# Shaping a Minibinder Against a Paenibacillus Protein

The target was a large polyvalent protein-associated domain-containing protein from Paenibacillus, and the sequence used may represent a single domain of it. The binding site combined a helical surface with neighboring loops.

Target sequence: MKNHKPSIKKLAKKLSKIAKEKGFMVQRYDAYSTNSVYLKLDYGVANSIRIGDHDGKKHLSYKFNLLTNIDKSYVEHGEYQRSYYCVEDFEKLIDDILNNKNNVLKKYGAHKYQRLMMKNQLENANKDGFWSKAKIV

Starting minibinder, 94 residues: DSMAAFFKVIEFLQALVKNKKALKKMIEKLKKEDSKDAKMLRKFLEDVQKGGGNEVALAKAMIKVLDKTSPKEYDPEAWAKIMDDLGFEDIIKQ

Here is the predicted structure of the unmutated complex.
Amino acid sequence: MKNHKPSIKKLAKKLSKIAKEKGFMVQRYDAYSTNSVYLKLDYGVANSIRIGDHDGKKHLSYKFNLLTNIDKSYVEHGEYQRSYYCVEDFEKLIDDILNNKNNVLKKYGAHKYQRLMMKNQLENANKDGFWSKAKIV
Amino acid sequence: DSMAAFFKVIEFLQALVKNKKALKKMIEKLKKEDSKDAKMLRKFLEDVQKGGGNEVALAKAMIKVLDKTSPKEYDPEAWAKIMDDLGFEDIIKQ
């Protein structure tokens, strides 16, 4: 039945649990004004996922993080680089993000990846909204 | 692997910066340790405390460690073990 879809808060909790099981550090921010939840994986270095609800149709979107610029002071997510997944495809989304993370780790090594995580967290501390207010869950 | 150890260290450090009494206690216990890794960890935690003992100070101090050390010199597995051995769990419960 189409009316038995879980709430965005329940989806966020489920998605956070799966991401943690896959080896991500997860931060969460609930955006009340837009009825959405944001998840940052590995301080946003691996990805930032938005869980939204539009006219009762829930979707997942994320800004694709290419990580080709790992030596930058922080990861730029691009304003309009988004991929959309149906909520039923959340495991494929996480697997795609994990695949990309593993490729970056193979190319640059864990040391540079960890450095970028810390720089991204520091850079985001000076911003408003979900960039600075997301909490580790 | 090194990502798992790093996440464990970050988890410990996040708990310490939420409780300044715990952070101070861990630094005090580290002053009695003579290993290279314990001395490095102590200096790191002192930098975090001097910077305000918060998440911003933590990130700044960790960037300095990662910028100035090679993977051989920074050993997150050793850091996690030292904090465990010094009673991390008991310290954060206060």

The binder approached with its first and fourth helices. Both lay against the target's helical stretch from Ala110 to Leu122, and helix 1 also reached the target's loop residues Met25, Tyr43 and Ile136.

All structures and binding outcomes here were computed, not measured. In each round, a script placed mutations in the best binder so far, called the incumbent, and they were carried forward only if the variant surpassed it.

## The helical face and the binder's periphery

Round 1 combined F6W and D67L, and the prediction was that they greatly weakened binding. Binder Phe6 had rested against target Gln114, Met117 and Met118, while binder Asp67 had formed a salt bridge with target Arg115. The variant could not be placed reliably. Tryptophan may have been too bulky and leucine could not keep the salt bridge, but the two effects were not separated.

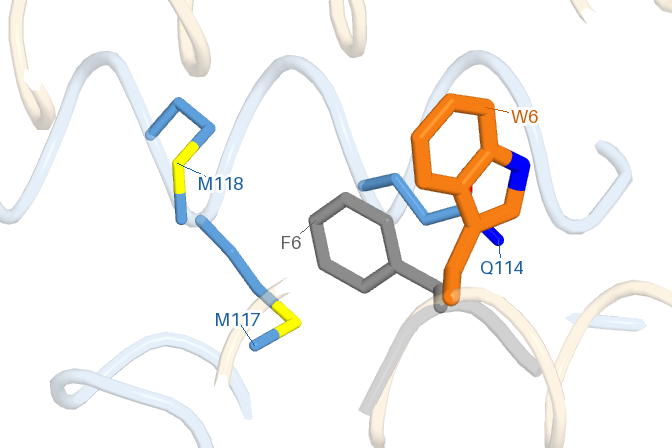
F6W is laid onto the earlier design's pose beside target Gln114, Met117 and Met118, with the old side chain gray, the new one orange and target residues blue. These views use one predicted model apiece and draw its polar contacts as dashes; the text goes by what most predictions agree on, which may be fewer bonds.

In round 2, predicted affinity after K60F and P71M was essentially unchanged. Phenylalanine only grazed target Leu122, where lysine had packed, and methionine took over proline's contact with target His111. Elsewhere, binder Ala59 gained a contact with target Gln121, while helix 1 lost some contact with target Phe24 and Met25. Adding hydrophobic side chains had brought no evident net benefit.

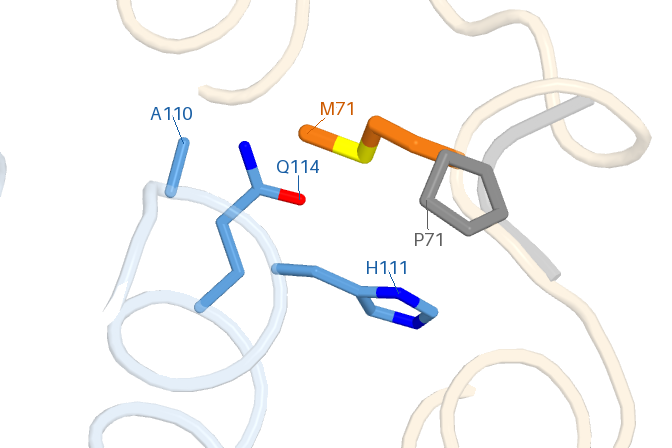
P71M is shown with target Ala110, His111 and Gln114.

Carrying M3F and L66K in round 3, the modelled complex appeared far less stable than the incumbent's. Binder Met3 had nestled among target Leu105, Ala110, Tyr113 and Gln114. Binder Leu66 had packed against target His111, Gln114 and Arg115, with a backbone hydrogen bond to His111. No dependable binding mode emerged, perhaps because lysine brought positive charge close to that arginine.

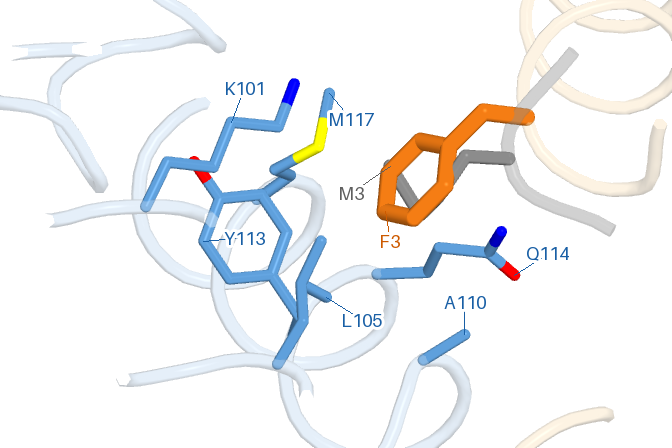
M3F is shown with target Lys101, Leu105, Ala110, Tyr113, Gln114 and Met117.

Round 4 introduced A78S and K93R, a variant expected to come out level with the incumbent. These positions lay in binder helices 5 and 6, and neither made lasting contact with the target before or after mutation. Conservative changes away from the interface presumably had little to act upon.

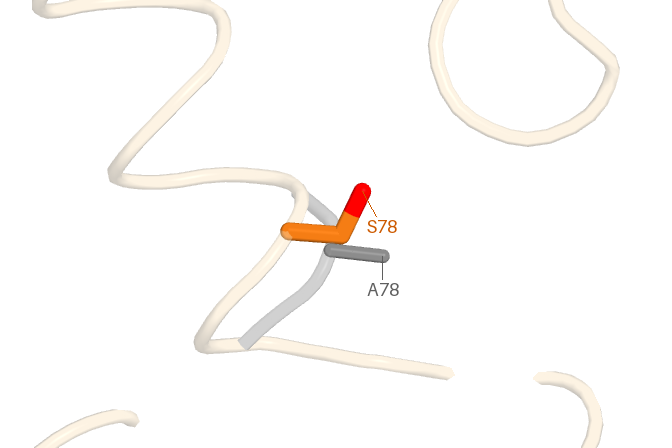
A78S is shown with no target residue near enough to be drawn.

## Helix 4 along His111 to Leu122

For round 5, with S2I, Q14W, I63M and L66T, the predicted outcome was a large loss of affinity. Binder Ser2 had only brushed the target, but Gln14 had hydrogen-bonded to target Tyr43, and Ile63 had packed against target Met118 and Lys119. Threonine offered a shorter, more polar replacement for binder Leu66. With the variant's placement uncertain, no single mutation could be blamed.

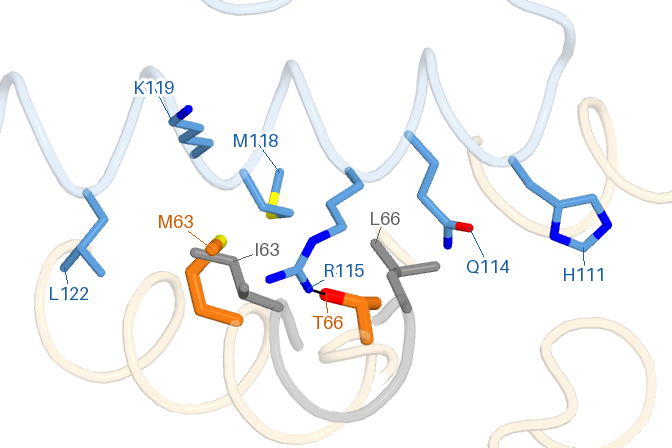
L66T and I63M are shown with target His111, Gln114, Arg115, Met118, Lys119 and Leu122.

With I10V and L66E in place in round 6, the binder was predicted to underperform the incumbent badly, and it found no convincing orientation. Valine shortened a side chain that had touched target Met25 and Met118. Glutamate might have been expected to suit target Arg115, but leucine's nonpolar packing may have mattered more than a complementary charge.

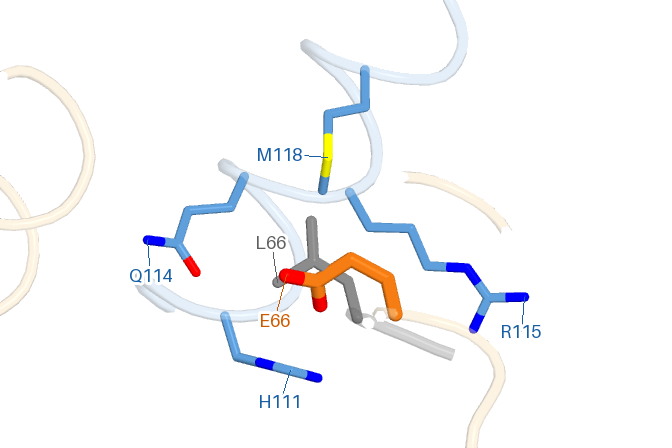
L66E is shown with target His111, Gln114, Arg115 and Met118.

The forecast for round 7 was that M3F, F7Y, K60R and L66Q weakened binding. Binder Phe3 kept methionine's partners and added target Lys101. Tyr7 retained phenylalanine's packing on target Phe24, Met25 and Met117, reached Gly23, and hydrogen-bonded to Asp42 and Lys101. Binder Gln66 gained a hydrogen bond to the backbone of target Gln114 but packed only against Arg115. Binder Arg60 scarcely reached target Leu122, and binder Phe6 lost target Met118. The new hydrogen bonds apparently did not repay the lost packing.

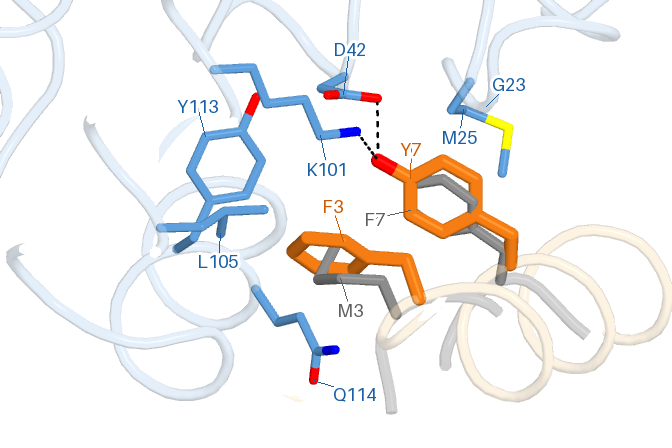
F7Y and M3F are shown with target Gly23, Met25, Asp42, Lys101, Leu105, Tyr113 and Gln114.

In round 8, computed affinity after M3R, K60L, I63V and L66V was sharply reduced, and no trustworthy complex was obtained. Arginine brought charge to methionine's largely nonpolar niche, while leucine replaced the lysine beside target Leu122. The valines shortened binder side chains that had lain along the target's helix, so poorer packing was a plausible contributor.

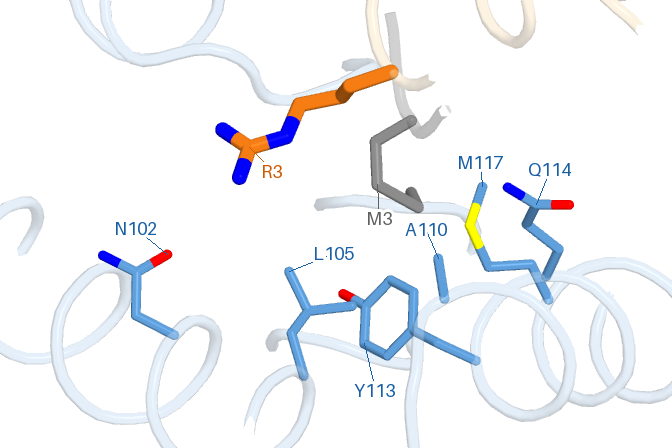
M3R is laid onto the earlier design's pose beside target Asn102, Leu105, Ala110, Tyr113, Gln114 and Met117.

## Around the target's methionines

Carrying F7M and I10L in round 9, the modelled complex appeared more stable than the incumbent's. Binder Met7 kept phenylalanine's contacts with target Phe24, Met25 and Met117. Leu10 packed on target Met118 but lacked isoleucine's contact with Met25, and binder Pro71 eased away from target His111. The contacts did not explain the gain, although methionine's flexibility and leucine's preference for helices may have helped. Both mutations were carried forward.

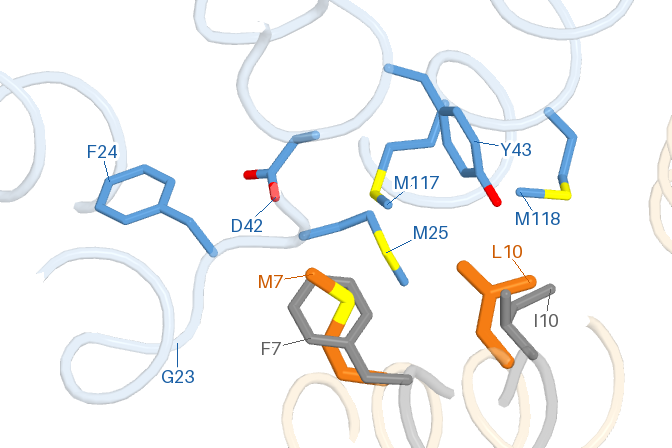
F7M and I10L are shown with target Gly23, Phe24, Met25, Asp42, Tyr43, Met117 and Met118.

Round 10 brought Q14N, A59L, K60E and D67L, a variant expected to come out ahead of the incumbent. Binder Leu59 extended alanine's contacts with target Gln121 and Leu122 to include Met118, plausibly filling spare room. Asn14 kept the hydrogen bond to target Tyr43 and the packing on Ile136, while Glu60 stayed against target Leu122. Leu67 packed on target Arg115 in place of the salt bridge. Binder Ser2 lost a backbone hydrogen bond to target Gln114, and binder Ile63 lost target Lys119.

All four mutations entered the new incumbent, with no way to divide the credit. The presence of D67L here suggested that F6W had been the likelier problem in round 1.

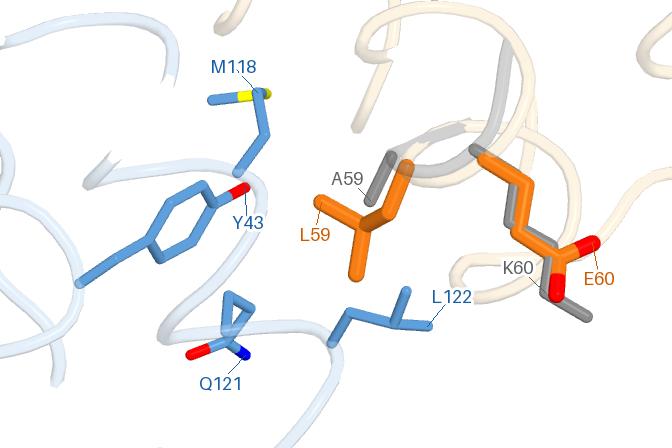
A59L and K60E are shown with target Tyr43, Met118, Gln121 and Leu122.

## Helix 1 from Leu105 to the target's loops

For round 11, with M3Q and L67F, the predicted outcome was little change in affinity. Binder Gln3 stayed against target Leu105 and Tyr113, lost Ala110, and hydrogen-bonded to Gln114 where methionine had packed. Phe67 kept target Arg115 and reached Lys119, which binder Ile63 also regained. The gains and losses may have cancelled, and the incumbent stood.

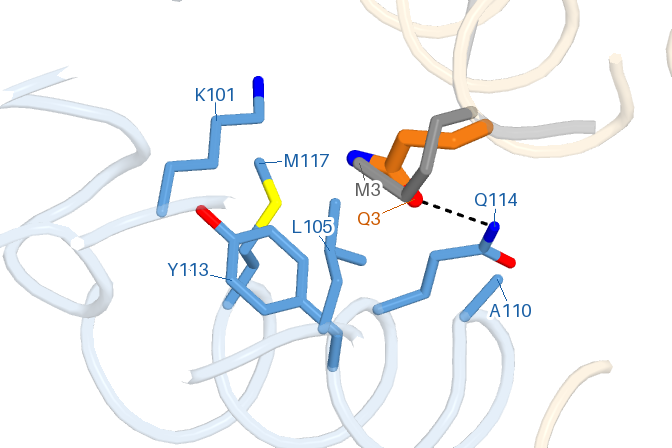
M3Q is shown with target Lys101, Leu105, Ala110, Tyr113, Gln114 and Met117.

With S2Y, M3Q, L10I and E55M in place in round 12, the binder was predicted to fall far short of the incumbent. Binder Tyr2 improved on serine's glancing contact, packing against target Ala110, His111 and Gln114 and hydrogen-bonding to His111. Gln3 behaved as before. However, the incumbent's Leu10 had by now reached target Met25 and Tyr43 as well as Met118, and isoleucine kept only Met118. Met55 gave up glutamate's hydrogen bond and packing with target Gln121, and binder Asn14 lost target Ile136. These losses seemingly outweighed the tyrosine's additions.

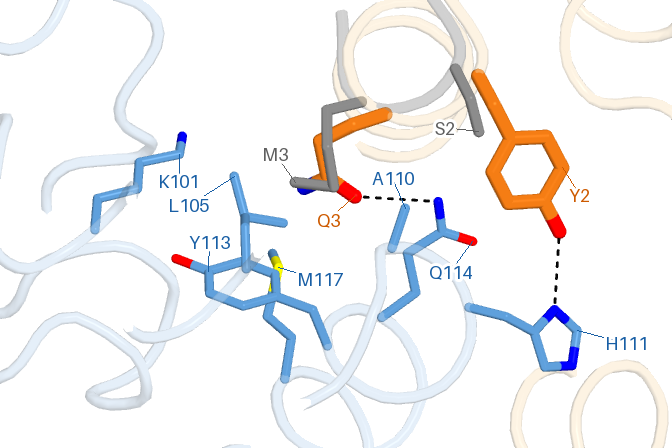
M3Q and S2Y are shown with target Lys101, Leu105, Ala110, His111, Tyr113, Gln114 and Met117.

The forecast for round 13 was that M7N, L10S, N14Y and M62H greatly weakened binding. Binder Asn7 kept target Met25 and hydrogen-bonded to the backbone of Gly23, but lost Met117. Ser10 lost target Met118 and only skimmed Met25 and Tyr43. Tyr14 kept target Ile136 without the hydrogen bond to Tyr43, while His62, like methionine, touched target Met118. Despite some new packing elsewhere, the small polar residues probably covered the target's methionines poorly.

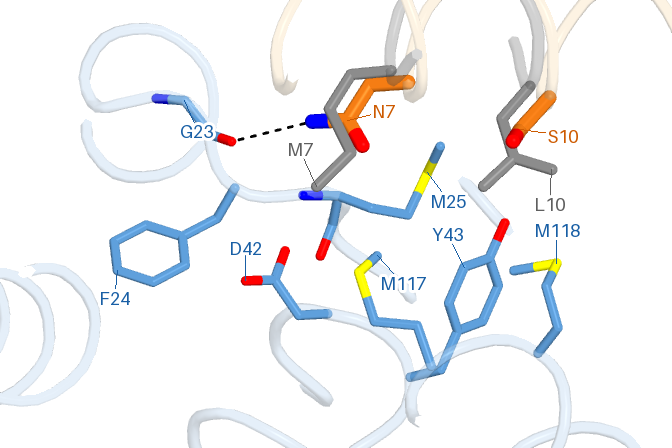
M7N and L10S are shown with target Gly23, Phe24, Met25, Asp42, Tyr43, Met117 and Met118.

In round 14, predicted affinity after F6E and I63L was severely reduced, and the binder could not be positioned with confidence. Both original side chains had packed on target Met118. Leucine changed only the branching of Ile63, whereas glutamate replaced an aromatic ring with a charge beside the target's methionines. F6E was therefore the stronger suspect, though it was not tested alone.

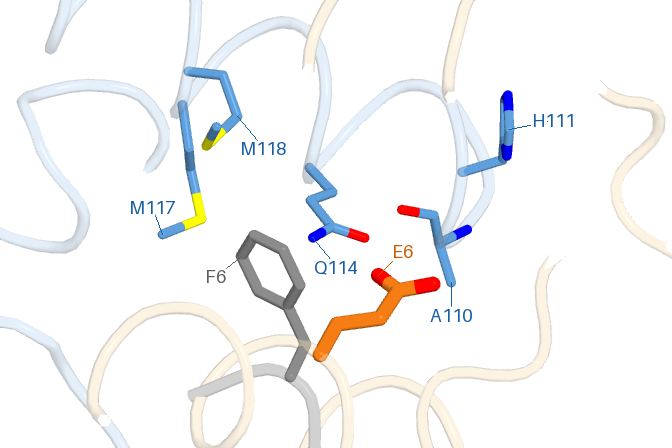
F6E is shown with target Ala110, His111, Gln114, Met117 and Met118.

Carrying N14L and P71D in round 15, the modelled complex appeared about as stable as the incumbent's. Binder Leu14 lost the hydrogen bond to target Tyr43 and lay only loosely near Met25, Tyr43 and Ile136. Asp71 gave up proline's faint contact with target His111, and binder Leu66 lost its backbone hydrogen bond to that residue. Neither hydrogen bond seemed essential, but the variant was not adopted.

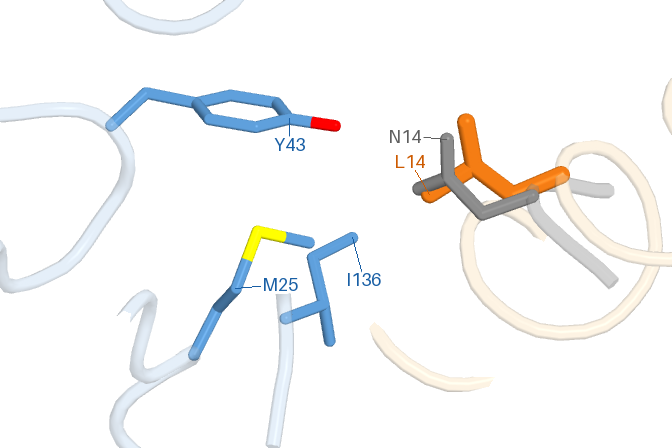
N14L is shown with target Met25, Tyr43 and Ile136.

Round 16 combined M7R, L10F, L59E and E60Y, a variant expected to come out far behind the incumbent. No reliable complex was found. Charges replaced binder Met7, which had covered target Met25 and Met117, and binder Leu59, which had covered target Met118, Gln121 and Leu122. Burying those charges was probably costly, and the rings at binder positions 10 and 60 may have added crowding.

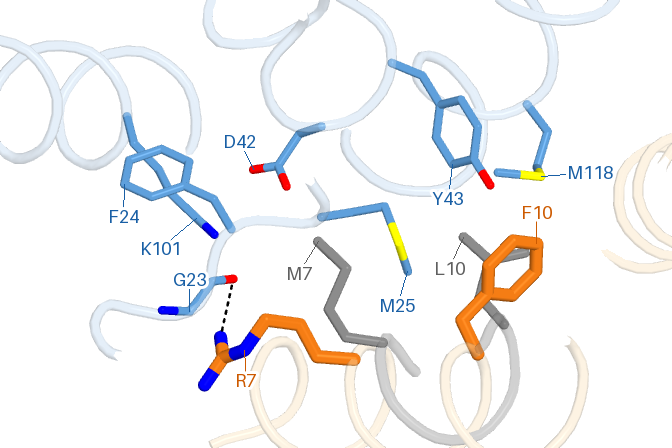
M7R and L10F are shown with target Gly23, Phe24, Met25, Asp42, Tyr43, Lys101 and Met118.

## The two ends of the target's helical face

For round 17, with M3L and L66M, the predicted outcome was a loss of affinity. Binder Leu3 kept target Leu105, Tyr113 and Gln114 but missed Ala110. Met66 kept target Gln114 and Arg115 but lost both the packing and the backbone hydrogen bond with His111. Both replacements were hydrophobic, which suggested that shape also mattered at this end of the site.

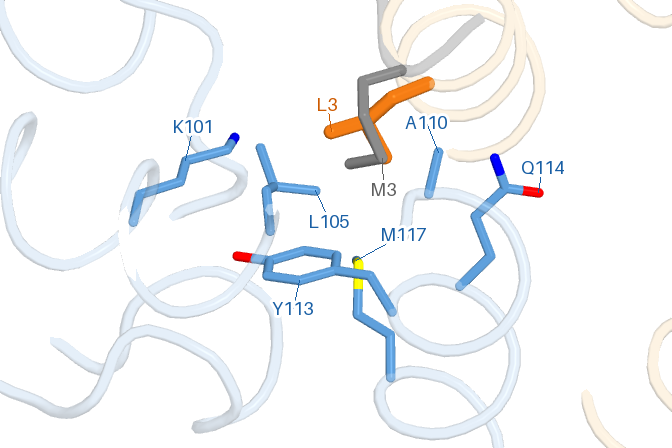
M3L is shown with target Lys101, Leu105, Ala110, Tyr113, Gln114 and Met117.

With S2T and L59I in place in round 18, the binder was predicted to underperform the incumbent. Binder Thr2, like serine, hardly reached target Ala110 and Gln114. Ile59 retained all of leucine's partners and added target Tyr43, so the contacts did not account for the decline. Both new side chains branch next to the backbone, which may have suited the binder's helices less well.

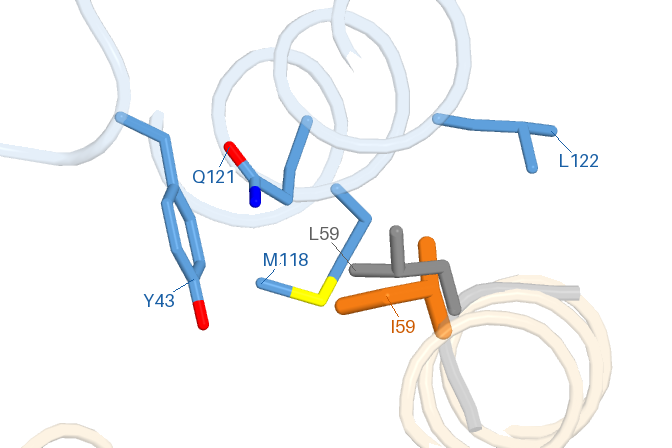
L59I is shown with target Tyr43, Met118, Gln121 and Leu122.

The forecast for round 19 was that E55L, E60I, M62F and T69Q greatly weakened binding, and the variant's placement was again uncertain. Leucine could not reproduce binder Glu55's hydrogen bond to target Gln121, and isoleucine removed the charge beside target Leu122. Phenylalanine may have crowded target Met118, whereas binder Thr69 had only brushed target His111. The individual contributions remained unresolved.

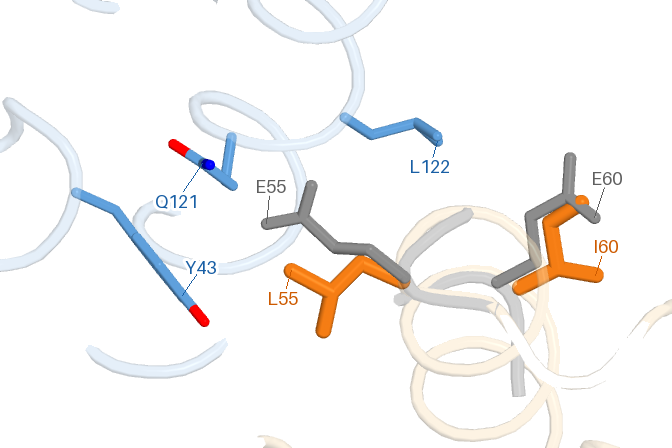
E55L and E60I are laid onto the earlier design's pose beside target Tyr43, Gln121 and Leu122.

## What the target favored

The best design was the incumbent from round 10, carrying F7M, I10L, Q14N, A59L, K60E and D67L. It was predicted to bind better than the starting design, and its interface was modelled with confidence.

Final sequence: DSMAAFMKVLEFLNALVKNKKALKKMIEKLKKEDSKDAKMLRKFLEDVQKGGGNEVALLEAMIKVLLKTSPKEYDPEAWAKIMDDLGFEDIIKQ

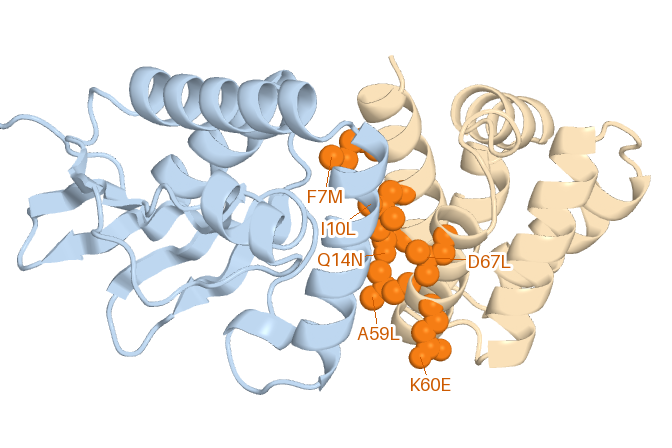
The whole final complex is shown with the target pale blue, the binder pale orange and the side chains that differ from the start as orange spheres.

The predictions favored a close-fitting hydrophobic core. Binder Phe6, Leu10, Leu59, Met62 and Ile63 surrounded target Met118, while binder Met7 covered target Met25 and Met117. Binder Met3 fitted beside target Leu105 and Tyr113, although glutamine was tolerated there in one pairing. Binder Leu66 lay against target His111, Gln114 and Arg115, and every variant that replaced it fared worse, though each also carried other mutations.

At the rim, the predictions favored keeping binder Glu55 as a hydrogen-bond partner for target Gln121. Binder positions 14, 60 and 71 accepted varied side chains, and position 67 could meet target Arg115 with leucine or phenylalanine instead of a salt bridge.

The predictions argued against charged or small polar residues in the core, against larger rings at binder positions 6, 10 and 62, and against exchanging packing for extra hydrogen bonds. Because mutations always came in groups, these preferences remained inferences, with hydrophobic coverage of the target's methionines the most consistent theme.